# Designing a minibinder against phosphohistidine phosphatase SixA

The surface that this binder covers on SixA, a phosphohistidine phosphatase from Kangiella, is built mostly from loops and adjoining stretches of helix. It includes a cluster of arginines and histidines, a nonpolar patch of methionine and proline, and several tyrosines and acidic residues. The binder is a helical protein of 70 residues.

Target sequence: MKVWIMRHGDAPYIDGERQLSESGKQDVAQMSQRLADILKQQELELELMLASPYLRAQQTADIVEQELMNAKVRPFLREQEPLLRSESDPAMTASYVEALPQSTILLVSHMPLVANLLASWLPHQGRYFPTSAIAEIDFEGDKPNLSSFYEPQ

Starting binder sequence: MKPTKKEKEEILEIVKEKVEKERKDFLEKYGVNTAQALDYFLEYVGDPLEDYKDEEFYELVKNKIKELIK

Backbone model:
Amino acid sequence: MKVWIMRHGDAPYIDGERQLSESGKQDVAQMSQRLADILKQQELELELMLASPYLRAQQTADIVEQELMNAKVRPFLREQEPLLRSESDPAMTASYVEALPQSTILLVSHMPLVANLLASWLPHQGRYFPTSAIAEIDFEGDKPNLSSFYEPQ
Amino acid sequence: MKPTKKEKEEILEIVKEKVEKERKDFLEKYGVNTAQALDYFLEYVGDPLEDYKDEEFYELVKNKIKELIK
Repeated sequence: MKVWIMRHGDAPYIDGERQLSESGKQDVAQMSQRLADILKQQELELELMLASPYLRAQQTADIVEQELMNAKVRPFLREQEPLLRSESDPAMTASYVEALPQSTILLVSHMPLVANLLASWLPHQGRYFPTSAIAEIDFEGDKPNLSSFYEPQ
Repeated sequence: MKPTKKEKEEILEIVKEKVEKERKDFLEKYGVNTAQALDYFLEYVGDPLEDYKDEEFYELVKNKIKELIK
């Protein structure tokens, strides 16, 4: 099992609602292209993307889906997941993800949950996520391992 | 839908309580600066702010958090 945890892109208020900024969209696109390269280099397919129902997370997921499709990544399942909201209990979210049948999963979520979810799997390795950052977690060994942490340029 | 005056006061008190309780633990847990702490707390109080879609109230909460984390 391999899990990528992604924080949504930069999301100020636009037209009375938190939405991705233009720089946020650019950063998400950059990180999506990087994820496509990671999948190809590791010879992996993405099986599932779960994204928080909040608009800024859904906009991030839209860009990820478009960029992976443009990079010729195979189609994958996409679902909204309320357990990816910022205030969700990280232990509940971790248990839910661990019970999923898919082997390759992208989670699109928010601070603080992305940091606390990382800490739930890797005690003492929870960390602040800049917007659009992606943590890569490998479950293939005896214990989860943070193999990489990617930030936008 | 805009929050009532009573709802605003209740939310601001909850924000104060959450920030005061977690400020020290949050800084130790993640080693973050003031701007990152502001970002953390704005997302942490998320649902009540998101439901109102009220930019003026969002800025009021943001300024309150800035004051509390100094």

All complexes described here are computer models, and the binding outcomes are predicted from them rather than measured. Each mutant is made by replacing binder residues in the parent sequence, meaning the best design so far, and is compared with that parent.

## The basic cluster and its surroundings

What happens on changing tyrosine 40 to methionine, glutamate 43 to aspartate and glycine 46 to alanine?

Predicted affinity is far higher. The starting design cannot be placed reliably on the target, whereas this mutant has a defined interface. Its Asp43 forms salt bridges with target Arg7 and Arg56, hydrogen bonds to His8 and the Met111 backbone, and lies against His110. A negative carboxylate is a natural partner for such a basic cluster. Binder Met40 covers the target's nonpolar Met111 and Pro112, while binder Ala46 only grazes Arg56. The credit cannot be divided among the replacements, and all three enter the parent sequence.

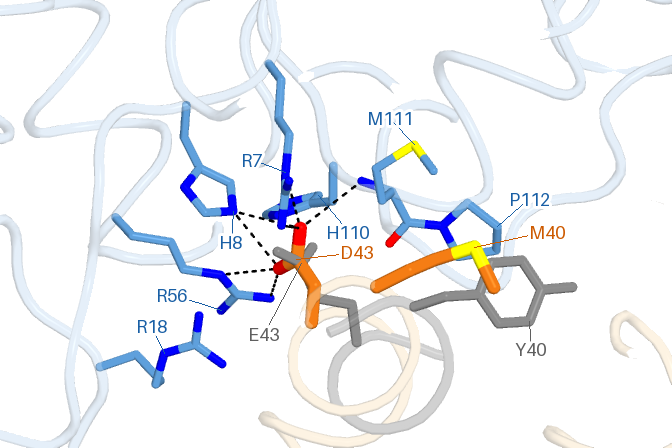
Glutamate 43 to aspartate and tyrosine 40 to methionine, with old side chains in gray, new ones in orange, and target residues including Arg7, His8, Arg56 and Met111 in blue. In every panel, a dashed line is a polar contact in that particular model; the text goes by what most predictions agree on, which may be fewer bonds.

How does a mutant fare with glutamine 36 to phenylalanine, leucine 49 to valine and glutamate 55 to glutamine?

It is predicted to diminish binding. Binder Phe36 rests on target Tyr128 as the glutamine does. Target Tyr13 gains contact with binder Val49 but loses most of its contact with position 55. Farther away, binder Phe26 comes off target Met111 and Ala115, so the cost may lie partly in a shifted fit. The parent sequence stays.

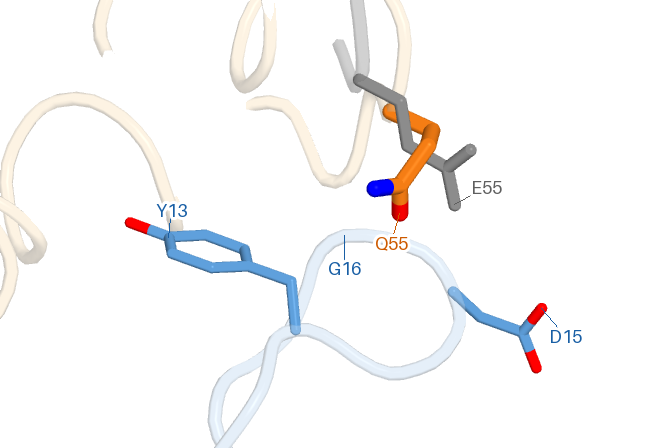
Glutamate 55 to glutamine, beside target Tyr13, Asp15 and Gly16.

What if two aromatic residues trade identities, phenylalanine 26 to tyrosine and tyrosine 44 to phenylalanine?

Predicted affinity is lower. Binder Tyr26 gains a hydrogen bond to target Asn116 but keeps only Pro112 among the phenylalanine's packing partners. Binder Phe44 still meets target Glu87 and Pro112, though no longer Ser86. Lost packing may outweigh the new bond, but neither replacement can be judged alone, and the pair is set aside.

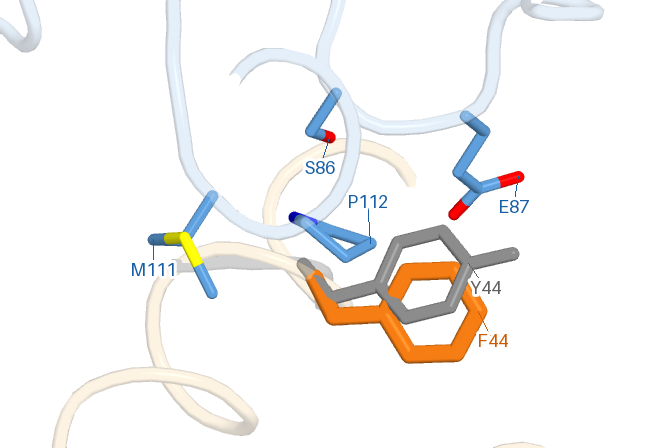
Tyrosine 44 to phenylalanine, with target Ser86, Glu87, Met111 and Pro112.

What follows from glutamate 22 to tyrosine, methionine 40 to tryptophan and glutamate 55 to isoleucine?

The combination is predicted to be very harmful, and the mutant has no dependable bound position. In the parent sequence, Glu22 hydrogen bonds to target Asn116, Met40 covers target Met111 and Pro112, and Glu55 leans on target Tyr13. A rigid tryptophan may be too bulky where flexible methionine fits, although the other replacements could also be responsible. None is kept.

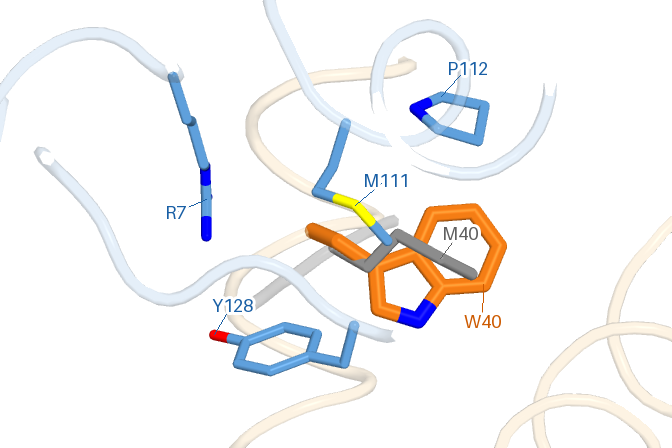
Methionine 40 to tryptophan, near target Arg7, Met111, Pro112 and Tyr128.

## The target loop from Gly126 to Tyr128

How does the binder respond to tyrosine 30 to threonine, valine 32 to isoleucine and glutamine 36 to phenylalanine?

Predicted affinity falls sharply, and again the model finds no trustworthy placement. All three original residues lie along one target loop, Tyr30 against Gly126 and the others against Tyr128. Reshaping them together plausibly spoils the fit to that loop. The parent sequence is retained.

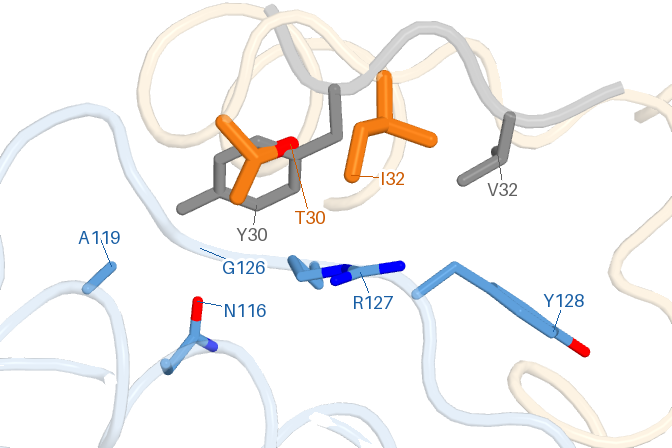
Tyrosine 30 to threonine and valine 32 to isoleucine, alongside target Gly126, Arg127 and Tyr128.

What about tyrosine 30 to glutamine together with lysine 53 to valine?

This pair is predicted to diminish binding greatly and is dropped. Binder Gln30 hydrogen bonds to the backbone of target Arg127, but the tyrosine's packing against Gly126 is gone. Binder Val53 still touches target Gly16 yet, being uncharged, cannot keep the lysine's salt bridge to Glu17. Either loss could matter.

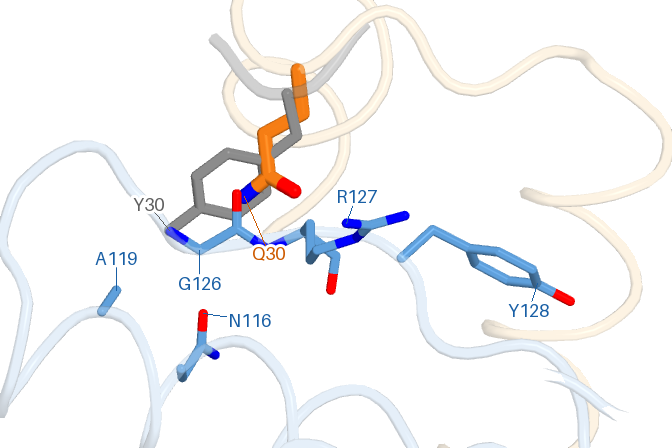
Tyrosine 30 to glutamine, with target Asn116, Gly126 and Arg127.

## Around target Tyr54, Glu87 and Asn116

What is the effect of tyrosine 44 to phenylalanine when paired with aspartate 47 to glycine?

The pair is predicted to boost binding. Binder Phe44 keeps the tyrosine's contacts with target Ser86, Glu87 and Pro112, and its backbone hydrogen bonds to Ser86. Binder Gly47 gives up the aspartate's hydrogen bond to target Tyr54, but also removes a negative charge from beside Glu87. Relief of that repulsion is a plausible explanation, and binder Ala46 now settles against target Arg18 as well. Both replacements join the parent sequence.

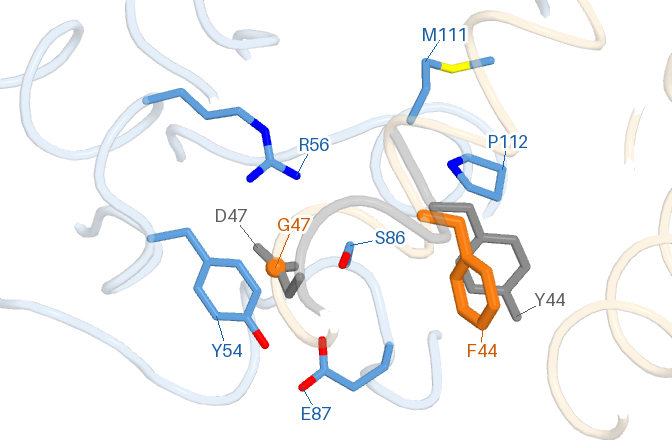
Tyrosine 44 to phenylalanine and aspartate 47 to glycine, among target Tyr54, Ser86, Glu87 and Pro112.

What comes of glutamate 22 to lysine and alanine 46 to glycine?

Predicted affinity is much lower. Binder Lys22 loses the glutamate's hydrogen bond to target Asn116, and Gly46 has no methyl group to rest on target Arg18. Binder Phe26 also loses much of its packing. Adjacent glycines at 46 and 47 might additionally loosen the second helix. The parent sequence stands.

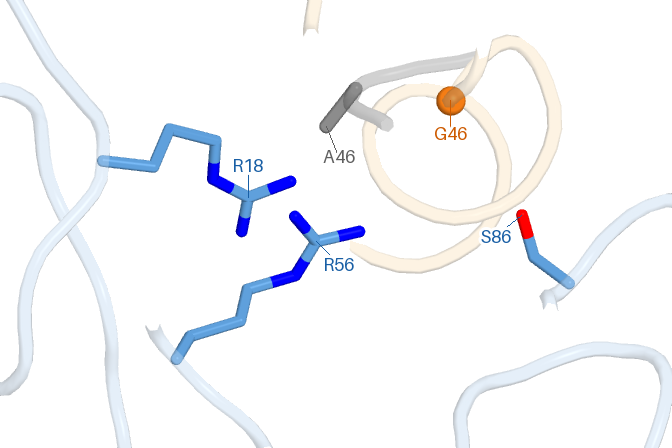
Alanine 46 to glycine, near target Arg18, Arg56 and Ser86.

Does changing lysine 29 to arginine matter?

On this parent sequence it is predicted to be harmful, so lysine remains. The lysine only brushes target His124, and the arginine only brushes target Asn116. Elsewhere, binder Ala46 leaves target Arg18 while other contacts form, so the contacts give no clear explanation.

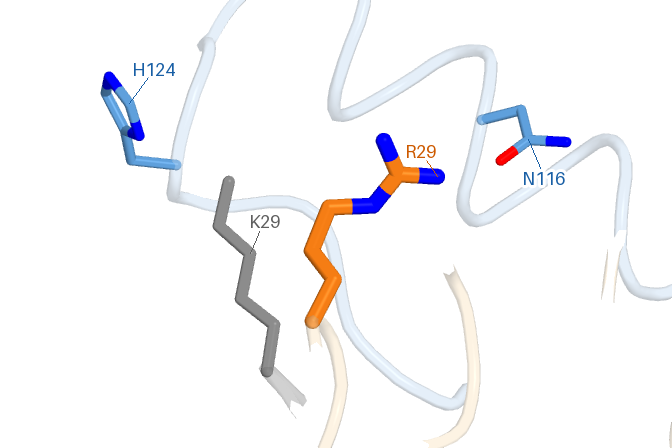
Lysine 29 to arginine, with target Asn116 and His124.

## Behind the contact surface

What does alanine 37 to leucine do by itself?

It is predicted to be helpful and is carried forward. Neither side chain holds a lasting contact with the target. Binder Met40 regains contact with target Pro112, lost when positions 44 and 47 changed, while binder Phe26 leaves target Met111. The effect is presumably indirect, perhaps through packing within the binder.

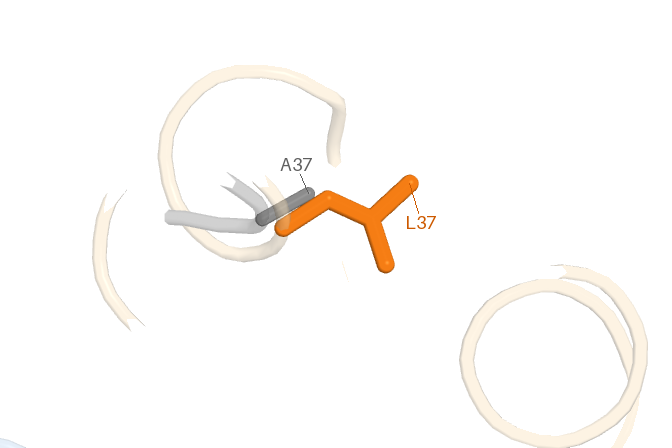
Alanine 37 to leucine, with no target residue near enough to show.

And what does aspartate 51 to glycine do?

Predicted affinity is lower, and the aspartate stays. This loop position makes no stable target contact in either form. However, binder Glu22 and Phe26 lose their hold on target Asn116 as Tyr30 moves in, and the Asp43 backbone loses its hydrogen bond to target Arg56. A more flexible loop may let the helices shift.

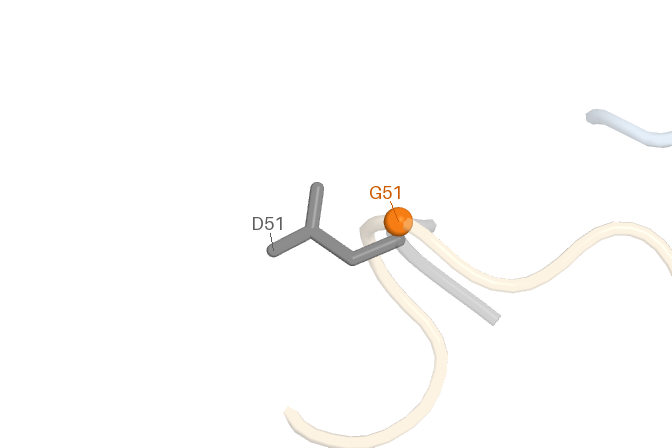
Aspartate 51 to glycine, with no target residue within drawing range.

How do lysine 8 to arginine, threonine 34 to lysine and valine 45 to alanine affect the design?

Together they are predicted to boost binding, and this mutant becomes the parent sequence. None of these positions engages the target steadily before or after, so contacts do not explain the gain. Lysine and alanine generally suit helices better than threonine and valine do, which might help the second helix hold its shape.

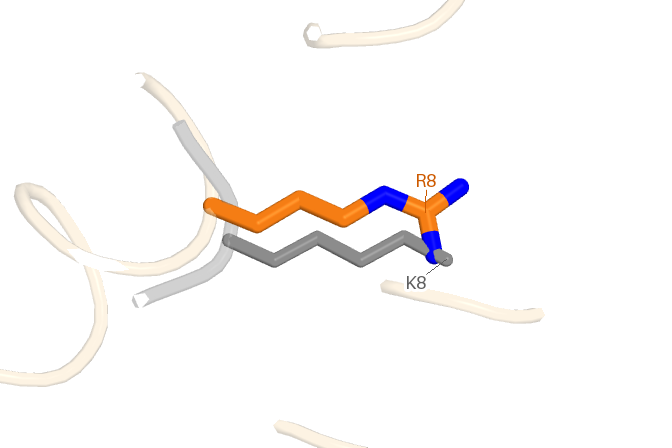
Lysine 8 to arginine, with no target residue close enough to appear.

## The Met111 and Pro112 patch and its neighbors

What results from glutamine 36 to tryptophan, phenylalanine 44 to tryptophan and tyrosine 58 to aspartate?

Predicted affinity drops steeply. Binder Trp36 still lies on target Tyr128, and Trp44 keeps target Glu87 and Pro112 but no longer packs against Ser86. Binder position 58 trades a faint contact with target Arg18 for one with Tyr13. Binder Glu50 also ends up near the like charge of target Glu17. Extra bulk and repulsion may both contribute, and the mutant is discarded.

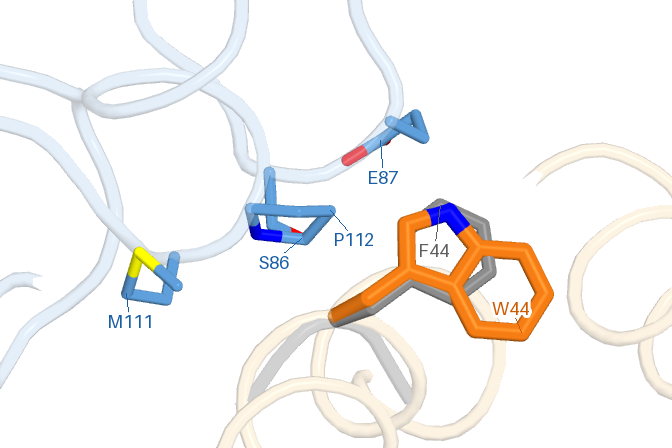
Phenylalanine 44 to tryptophan, beside target Ser86, Glu87, Met111 and Pro112.

Where do tyrosine 30 to alanine, leucine 42 to phenylalanine and aspartate 54 to glutamate lead?

They are predicted to diminish binding, leaving the parent sequence unchanged. Binder Phe42 gains packing against target Arg18, Glu54 skims target Tyr13, and Lys53 pairs with target Glu17. Against that, binder Ala30 hardly reaches target Gly126, and Asp43 stops packing against target Met111. Every mutant that removes Tyr30 fares worse, suggesting that its ring is useful, although it is never replaced alone.

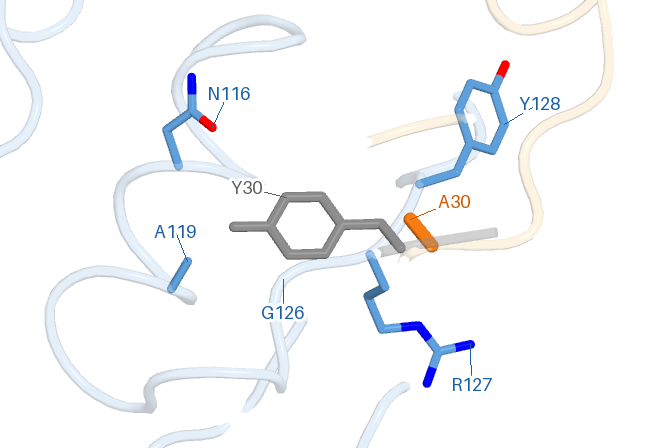
Tyrosine 30 to alanine, with target Ala119, Gly126 and Arg127.

What happens with phenylalanine 44 to glutamine, lysine 53 to arginine and glutamate 55 to lysine?

This mutant's predicted affinity is far lower, and it is not kept. Binder Arg53 forms a salt bridge with target Glu17, and Lys55 engages target Tyr13. But binder Gln44 packs only against target Pro112, where phenylalanine also covers Ser86 and Glu87, and binder Glu50 again approaches target Glu17. The new contacts may be poor compensation for a well-fitted ring.

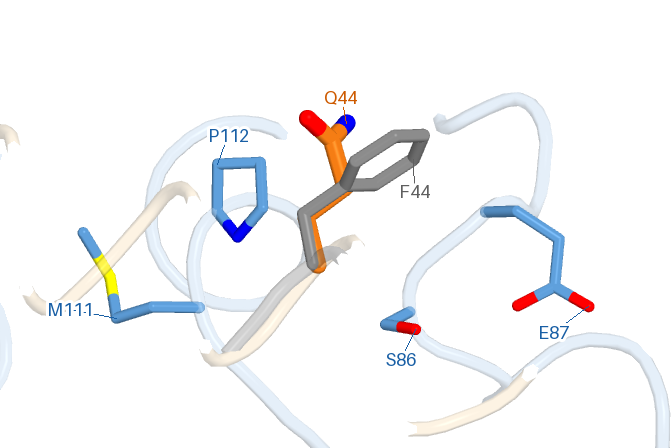
Phenylalanine 44 to glutamine, near target Ser86, Glu87 and Pro112.

How does the design take aspartate 43 to glutamate, phenylalanine 44 to leucine and lysine 53 to arginine?

These replacements are predicted to be strongly harmful. Binder Glu43 keeps the salt bridges to target Arg7 and Arg56 and adds Arg18, while binder Arg53 pairs with target Glu17. Yet Glu43 loses the aspartate's close packing with target His8, His110 and Met111, along with the bond to the Met111 backbone. Binder Leu44 loses target Ser86. Fit seems to matter more here than added charge pairs, and the parent sequence stays.

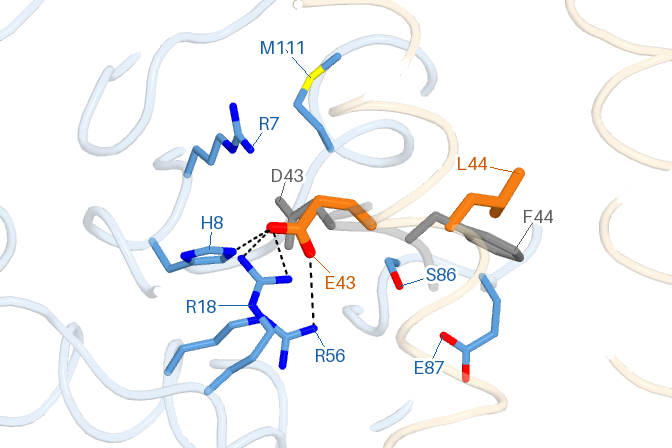
Aspartate 43 to glutamate and phenylalanine 44 to leucine, among target Arg7, His8, Arg18, Arg56, Ser86 and Met111.

## Along the binder's first helix

What does lysine 29 to arginine do in the present parent sequence?

This time it is predicted to be harmless, with no clear benefit, and it is not adopted. The lysine has no persistent target partner, whereas the arginine hydrogen bonds to the backbone of target Pro123. An exposed bond competes with water and may add little. The same replacement can evidently fare differently in different parents.

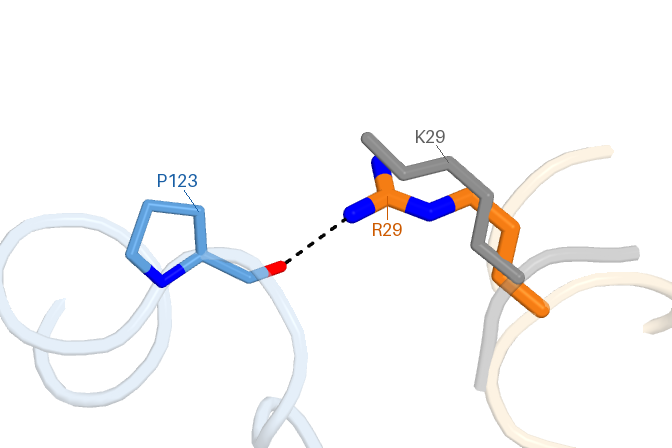
Lysine 29 to arginine, next to target Pro123.

What is the outcome of phenylalanine 26 to tyrosine, tyrosine 58 to alanine and leucine 60 to lysine?

Predicted affinity is higher, and all three are kept. Binder Tyr26 gives up target Ala115 but still packs against Pro112 and Asn116, adding a hydrogen bond to the latter. Binder Tyr30 also bonds to Asn116, which Glu22 releases, and spreads over target Ala115 and Ala119. Binder Ala58 sits against target Tyr13, where the tyrosine only grazes Arg18, and Lys60 makes no lasting target contact. Because Tyr26 also appears in an earlier, poorer mutant, its value may depend on the accompanying residues.

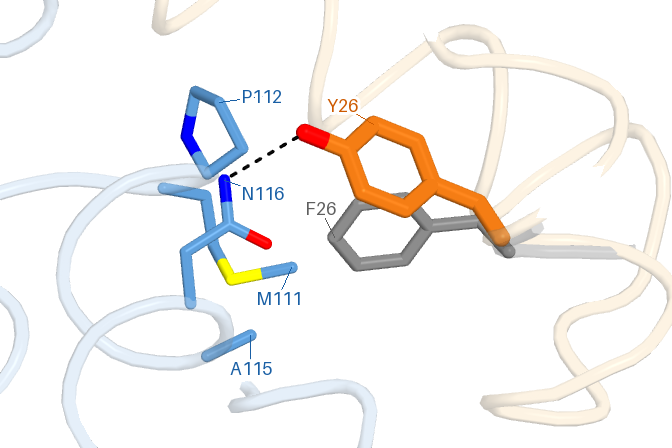
Phenylalanine 26 to tyrosine, with target Met111, Pro112, Ala115 and Asn116.

## The whole interface

That mutant is the best design overall, with a confidently modeled interface and a predicted affinity far above that of the start.

Final binder sequence: MKPTKKEREEILEIVKEKVEKERKDYLEKYGVNKAQLLDMFLDFAAGPLEDYKDEEFAEKVKNKIKELIK

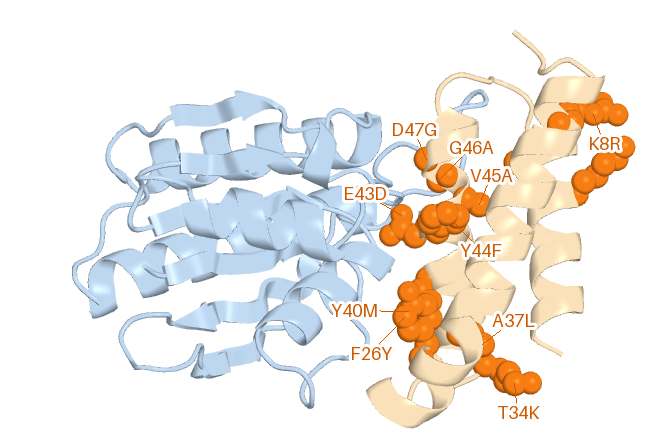
The final complex, with the target in pale blue, the binder in pale orange and side chains that differ from the start as orange spheres.

The predictions favor a binder whose second helix places a short acidic residue, Asp43, among target Arg7, His8 and Arg56. Beside it, they favor flexible, nonpolar Met40 and aromatic Phe44 over the target's Met111 and Pro112 patch, alanine at 46 against target Arg18, and a small, uncharged residue at 47. On the first helix, they favor tyrosines at 26 and 30 that both pack and hydrogen bond around target Asn116. Leucine at 37 is predicted to help from outside the interface.

Further charge pairs join binder Asp39 to target Arg7, binder Glu50 to target Arg56 and binder Lys53 to target Glu17, although none is tested in isolation.

The predictions disfavor mutants that lengthen Asp43, put tryptophan at 40 or 44, remove the ring at 30 or 44, or place glycine at 46 or 51. They also suggest keeping binder acids away from target Glu17 and Glu87. Most of these cautions come from combined replacements, so they are firmer for the combinations than for any single residue.